The target is a Roadblock/LAMTOR2 domain-containing protein from a hydrothermal vent metagenome. Its site comprises an exposed β-strand, the loops on either side, the N-terminal segment and parts of neighbouring helices.

Target sequence: MVDISLFDEIAKVNGYMGAVLSDYTGEVLVSDTGKIKKLDETSMHFNETFRTLHELTDSLGLGHMHTMDVKADNATVIMACSGMDARVHLHAFVIMSKNGSHALAKIALDNIITKSMKELSA

Starting binder, a 65-residue miniprotein: GVTLDVRKEDADAAQAILRRLGVRFERQPETEKSVRFDMDADDAAVRRVKRAAVEEGIAFVVNRN

This is the structural model for those sequences.
Amino acid sequence: MVDISLFDEIAKVNGYMGAVLSDYTGEVLVSDTGKIKKLDETSMHFNETFRTLHELTDSLGLGHMHTMDVKADNATVIMACSGMDARVHLHAFVIMSKNGSHALAKIALDNIITKSMKELSA
Amino acid sequence: GVTLDVRKEDADAAQAILRRLGVRFERQPETEKSVRFDMDADDAAVRRVKRAAVEEGIAFVVNRN
């Protein structure tokens, strides 16, 4: 279904440290943790947090949340989801160094989700 | 079935993980970019394989068929 080269483009973005693609249950489908050895456990916690924020924005009438940035001292985590209308609900995130190209990373992350929805929706 | 795909340069390390964890598998002929392992594994075994691959820095794809 999805290919190992799925992350090749995002891995070229300056500041890339690692990325994970998961399904709606939090099951990891694709992982490139690169320099971050504990990312598998952390990814579950990020997915849980993302789902909670989805529910909050929906309950407040703000609409469905589709992206979140978590800025820390040394890195930014950018998270995205496939949206409510997708037949396959996917969550993905990338970890970027603080001096990296965050806007390019977000575009690449959105492309990963779009390609993965296409491959998994068949 | 459950398949594990890894980059060609990581195939021997991935196979060592599967053997260490006692996961039965059939290694498929390599493709242009990757090597596939057809695993006979329950969900708990798959999670252990994923964790070990992350700890060793191996990028992977898991597909269910």

Every structure and binding outcome described here comes from computation, and none from experiment.

In the starting model, the binder's fourth strand pairs with the target's strand through backbone hydrogen bonds from binder F60 to target S31 and binder V62 to target L29. Binder K50 and R64 form salt bridges with target E27, and binder R7 forms one with target D8. Each variant is built on, and compared with, the best design so far, called the incumbent. Changed residues always belong to the binder.

K33→A shortens a loop lysine that grazes target S5. Predicted affinity stands about level with the incumbent's. Alanine makes no lasting contact, suggesting that the lysine contributes little here, and the change is not kept.

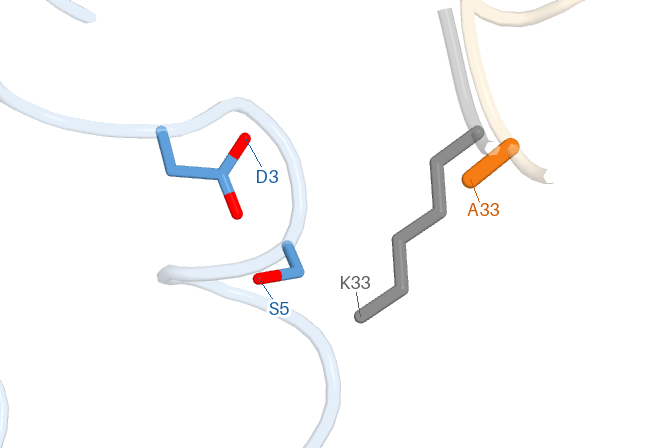
K33→A beside target D3 and S5, with the old side chain in gray, the new one in orange and target residues in blue. Each close-up shows one of several predicted models, with close polar atoms joined by dashes; the text goes by what most predictions agree on, which may be fewer bonds.

F60→N and R64→I together alter the fourth strand, where phenylalanine rests against target V28 and S31 and arginine pairs with target E27. Calculations indicate that the pair disfavors complex formation. No reliable binding arrangement emerges, and this variant cannot separate the loss of the ring from the loss of the charge.

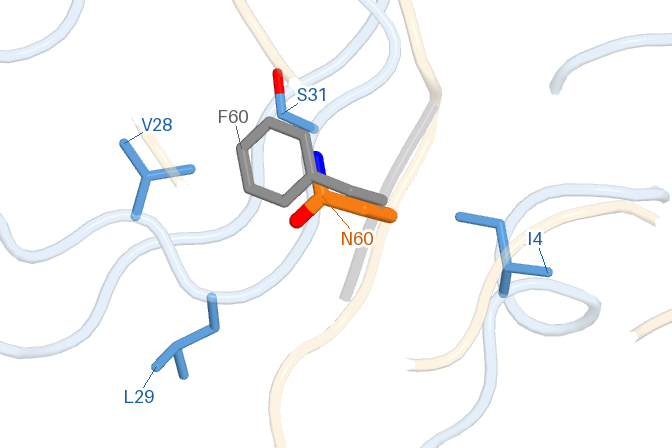
F60→N with target I4, V28, L29 and S31.

F60→Q replaces the same ring on target V28 and S31, this time alone. For binding, the change is predicted to be detrimental. The complex again cannot be modelled with confidence. Glutamine retains the backbone groups needed for strand pairing, so the likely deficit is the broad nonpolar surface of the ring.

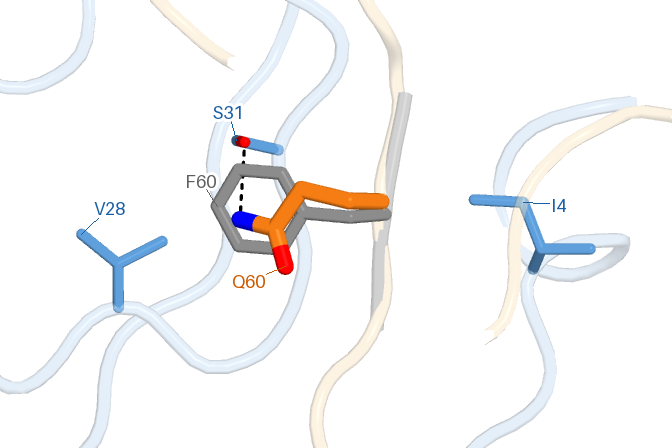
F60→Q with target I4, V28 and S31.

R64→F removes one of the salt bridges to target E27. With this change, computed affinity stays about where it was. The ring lies against target E27 and L29, while binder D5, R7 and V61 gain contacts with target D3 or I4. Packing may offset the lost charge pair, and the starting design remains the incumbent.

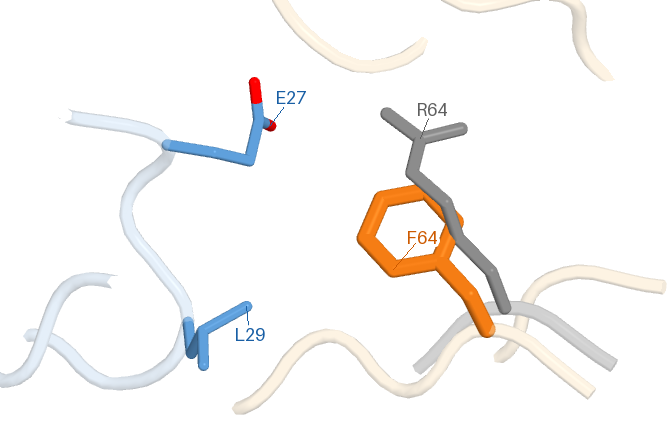
R64→F with target E27 and L29.

D5→N neutralizes a first-strand aspartate that only brushes target I4. Checked in silico, it looks like an upgrade. Asparagine packs against target D3 and hydrogen-bonds to it and to the backbone of target I4. Binder R7 gains contact with target I4 and a salt bridge to target D32, and binder K33 settles against target S5. The amide probably helps by providing a hydrogen-bond donor and removing a negative charge beside an acidic residue. This variant becomes the incumbent.

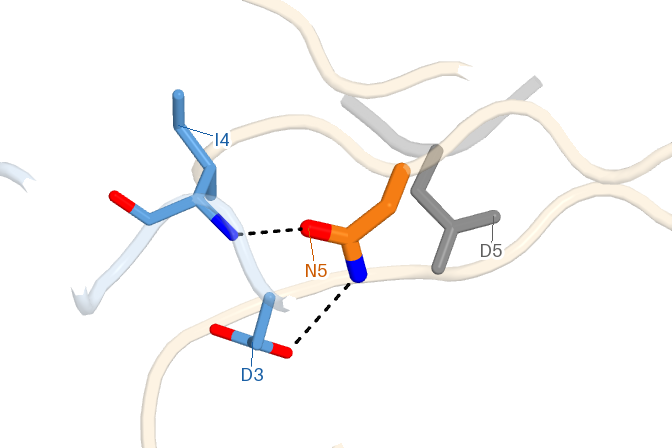
D5→N with target D3 and I4.

T3→N alters a first-strand residue at the fringe of target M1. The modelled grip neither tightens nor loosens appreciably. Asparagine makes equally little contact, and the salt bridge from binder R7 to target D32 and the contact of binder V61 with target D3 lapse without evident cost. The change is not kept.

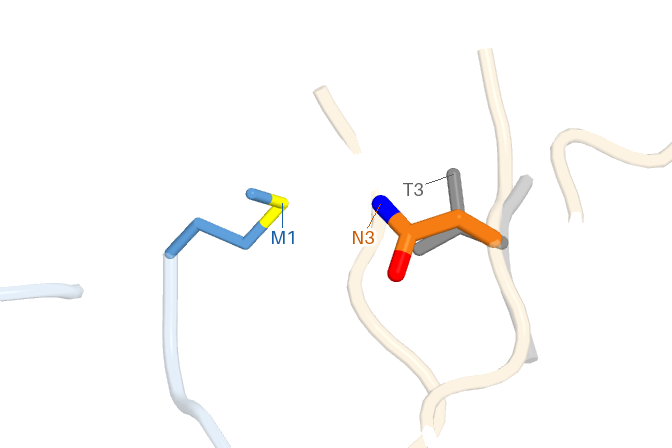
T3→N with target M1.

S34→H replaces a loop serine that hydrogen-bonds to target D3. Predicted affinity falls far below the incumbent's, and no dependable complex is obtained. A small hydroxyl suits a nearby carboxylate, whereas the bulkier imidazole may be unable to make that bond without crowding the target.

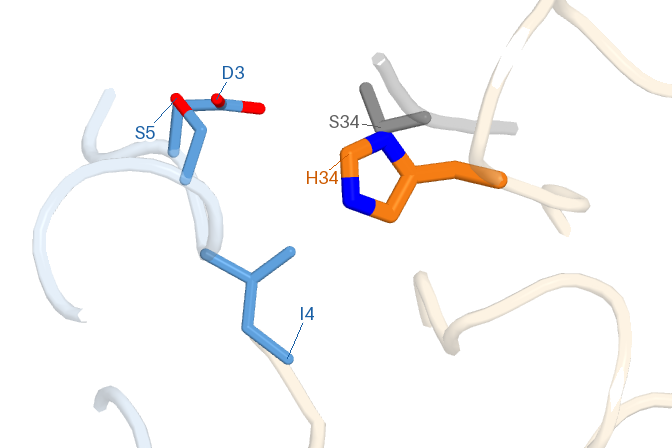
S34→H with target D3, I4 and S5.

A59→V and F60→E enlarge a loop alanine lying against target I4 and D32 and exchange the ring on target S31 for an acid. Calculations indicate that the combination strongly disfavors complex formation, leaving the binder's placement uncertain. Losing the ring fits the earlier results at position 60, but the added negative charge and the branched valine could also contribute.

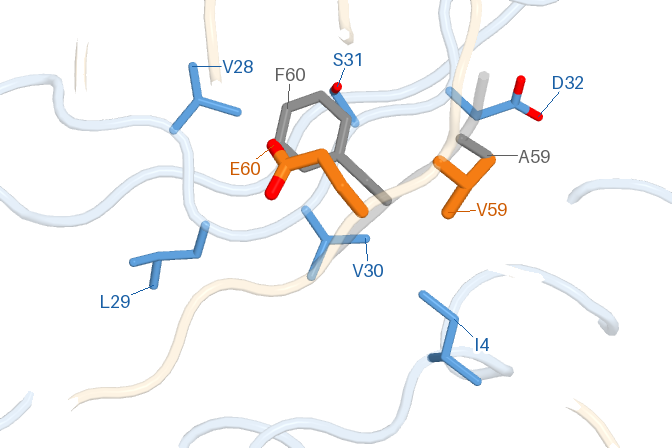
A59→V and F60→E with target I4 and V28 through D32.

I58→Q and A59→R alter the loop leading into the fourth strand, where isoleucine skims target S31 and alanine meets target I4 and D32. The pair is predicted to be detrimental to binding, and yields no trustworthy arrangement. Arginine might lack room despite the nearby acid, although neither change is tested alone.

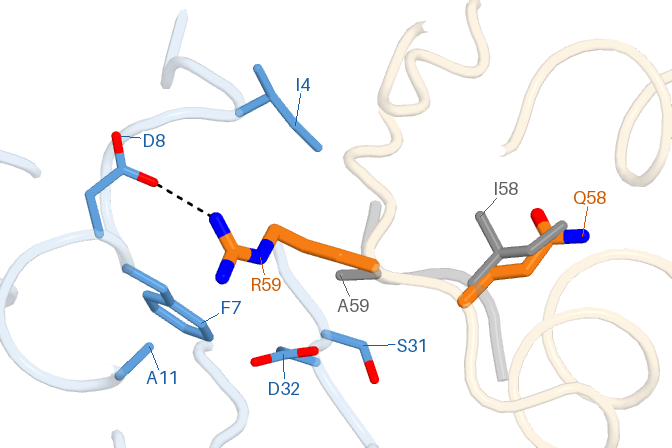
I58→Q and A59→R with target I4, D8, S31 and D32.

R36→F replaces a third-strand arginine that scarcely reaches target M1. Affinity is expected to stay roughly put. The ring packs against target M1 and D3, and binder T3 also engages M1. However, binder N5 loses its hydrogen bond to target D3, V61 its contact with that residue, and R7 its salt bridge to target D32. Gains and losses may cancel, and the incumbent stands.

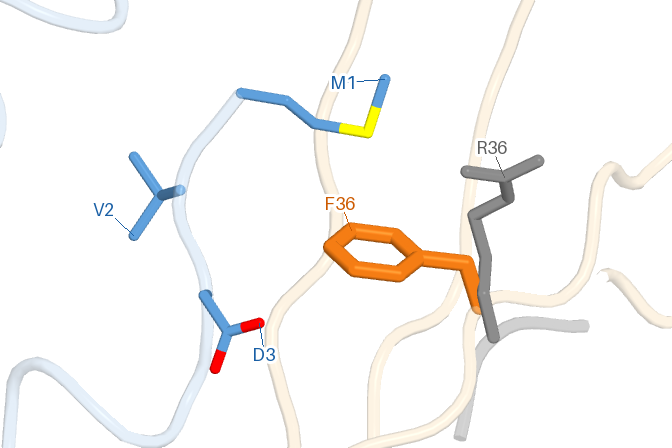
R36→F with target M1, V2 and D3.

V61→Y enlarges a fourth-strand residue surrounded by target V2, D3, I4 and V30. In silico, this looks like a major downgrade. No convincing complex forms in the model, probably because the phenol ring cannot fit between the target's N-terminal segment and its strand.

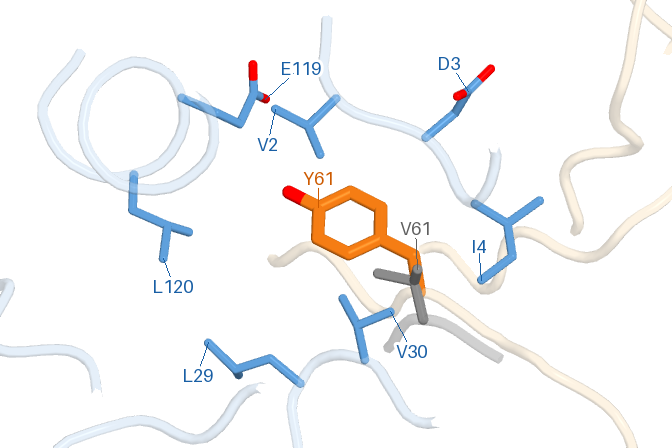
V61→Y with target V2, D3, I4, L29, V30 and L120.

E55→I and V62→T replace a second-helix glutamate with no persistent contact and a valine whose backbone pairs with target L29. The predicted grip is essentially unchanged. Threonine keeps the pairing and adds a hydrogen bond to the L29 backbone, while isoleucine just reaches target D40. Binder K33 trades target S5 for a salt bridge with target D8, and binder N5 and S34 lose their hydrogen bonds to target D3. These shifts seem to balance, and neither change is kept.

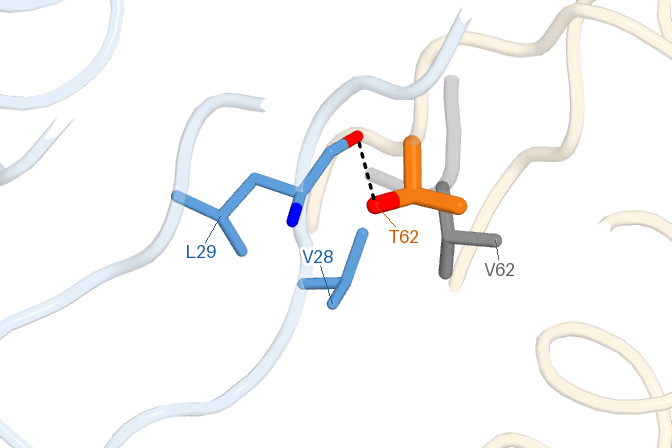
V62→T with target V28 and L29.

V61→A trims the valine enclosed by target V2, D3, I4 and V30. Predicted affinity stands far above the incumbent's. Alanine still meets target V2, D3 and V30 but no longer I4, so added contacts do not explain the gain. Taken with the tyrosine result, this suggests a space too tight even for valine, where a methyl group lets the strands seat more comfortably. The variant becomes the incumbent.

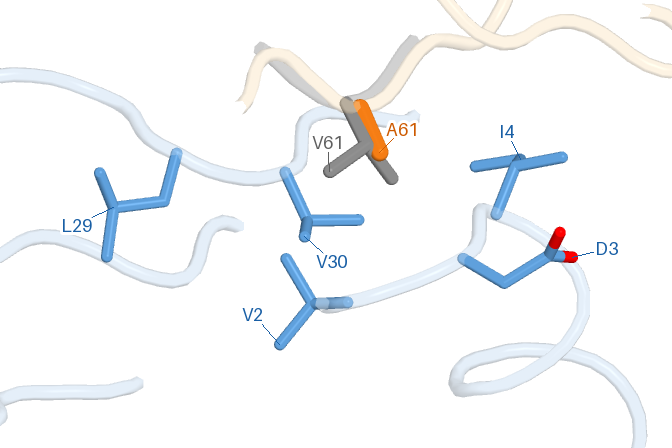
V61→A with target V2, D3, I4, L29 and V30.

A59→G and F60→W remove the methyl against target I4 and D32 and enlarge the ring on target V28 and S31. Calculations indicate that the pair favors complex formation. Tryptophan preserves the ring's contacts and the backbone pairing and extends onto target L29. Glycine only grazes target I4, S31 and D32, and binder N5 loses its bond to the I4 backbone. Broader aromatic coverage and a less crowded loop are both plausible causes, and cannot be separated. Both changes enter the incumbent.

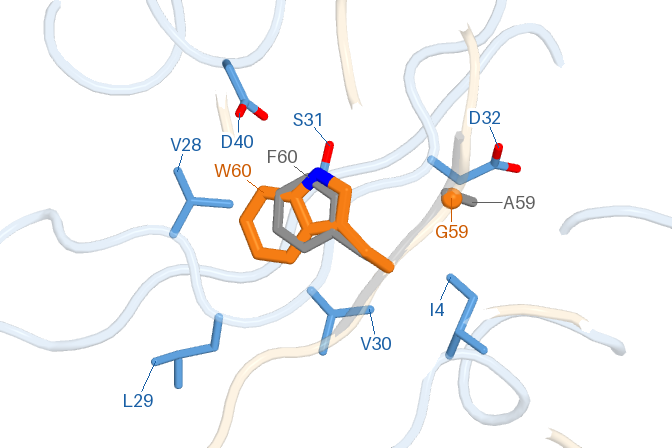
A59→G and F60→W with target I4, V28 through D32, and D40.

T3→S removes a methyl from the threonine bordering target M1. For binding, the change is predicted to be about neutral, and it is not kept. Serine remains just as peripheral, which probably explains why this position tolerates both substitutions tried.

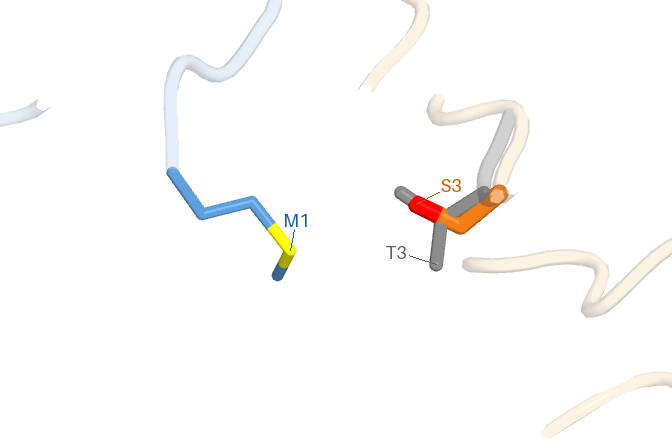
T3→S with target M1.

N63→L replaces a fourth-strand asparagine that lies against target M1 and V2 and hydrogen-bonds to the V2 backbone. With this change, affinity is expected to decrease. Leucine packs against target V2 and L29 but gives up M1 and cannot make the hydrogen bond. Binder N5 shifts its bond from target D3 to the I4 backbone, and binder K33 pairs with target D8. The amide's hold on the target's N-terminal segment appears to be worth more than the new nonpolar contact.

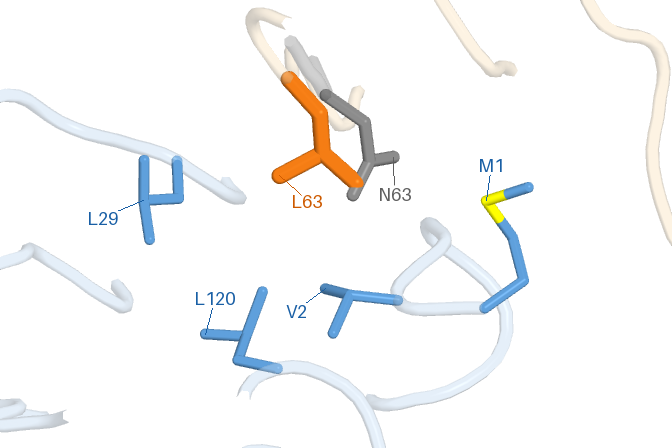
N63→L with target M1, V2, L29 and L120.

V62→A shortens the residue whose backbone pairs with target L29. Checked computationally, it looks like a wash. The pairing survives, and binder N5 exchanges its bond to target D3 for bonds to the backbones of target V2 and I4. As with threonine, position 62 seems to act mainly through its main chain. The incumbent is retained.

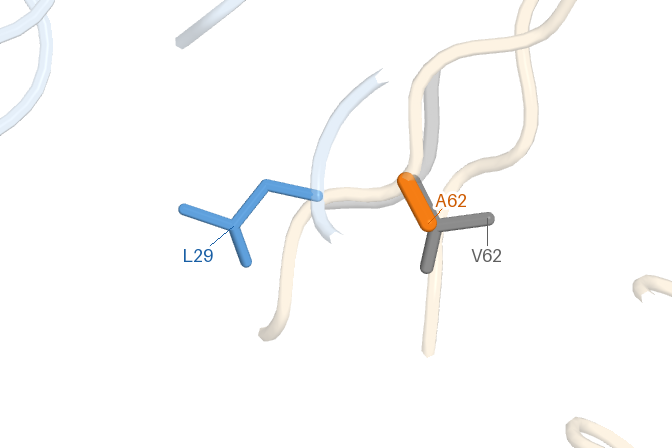
V62→A with target L29.

R7→Q and E55→P replace a loop arginine that contacts target I4 and pairs with target D32, and a helical glutamate that now makes a backbone hydrogen bond to target K37. The modelled grip loosens. Glutamine keeps the I4 contact but loses the salt bridge, while proline barely reaches K37 and may distort the helix. That salt bridge lapses harmlessly in other variants, so its loss alone is an uncertain explanation.

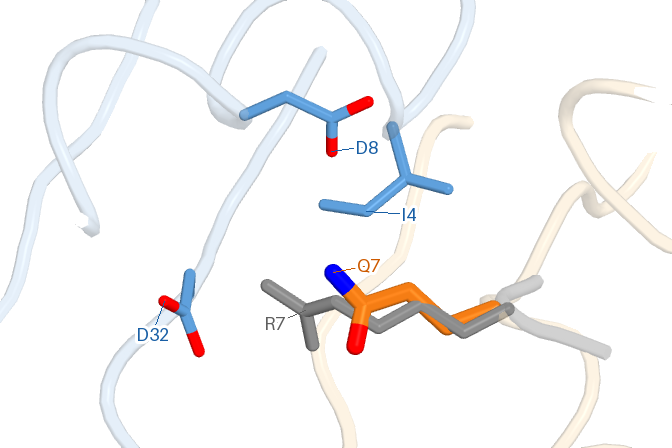
R7→Q with target I4, D8 and D32.

The best design overall carries D5→N, A59→G, F60→W and V61→A. Its interface is modelled with confidence, and it is predicted to bind far better than the starting design.

Final sequence: GVTLNVRKEDADAAQAILRRLGVRFERQPETEKSVRFDMDADDAAVRRVKRAAVEEGIGWAVNRN

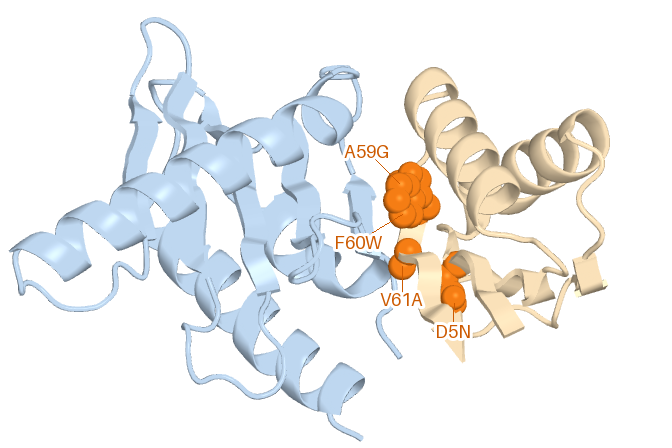
The final complex, with the target in pale blue, the binder in pale orange and the side chains that differ from the start as orange spheres.

The predictions favor a binder whose strand pairs with target L29 and S31 through the backbone at positions 62 and 60. Position 60 suits a large aromatic over target V28, L29 and S31, with tryptophan preceded by glycine the best combination tried. Position 61 needs a very small side chain facing target D3 and V30. The target's N-terminal segment favors neutral hydrogen-bonding partners: binder N5 and S34 for D3, and binder N63 for the V2 backbone. Binder K50, R64 and R7 complement target E27 and D32, although phenylalanine serves about as well at 64, and positions 3, 33, 36 and 62 tolerate the substitutions tried.

The predictions disfavor polar or acidic replacements at 60, bulk at 34 or 61, and leucine at 63. On the weaker evidence of paired changes, they also argue against larger residues at 59 and against combining glutamine at 7 with proline at 55.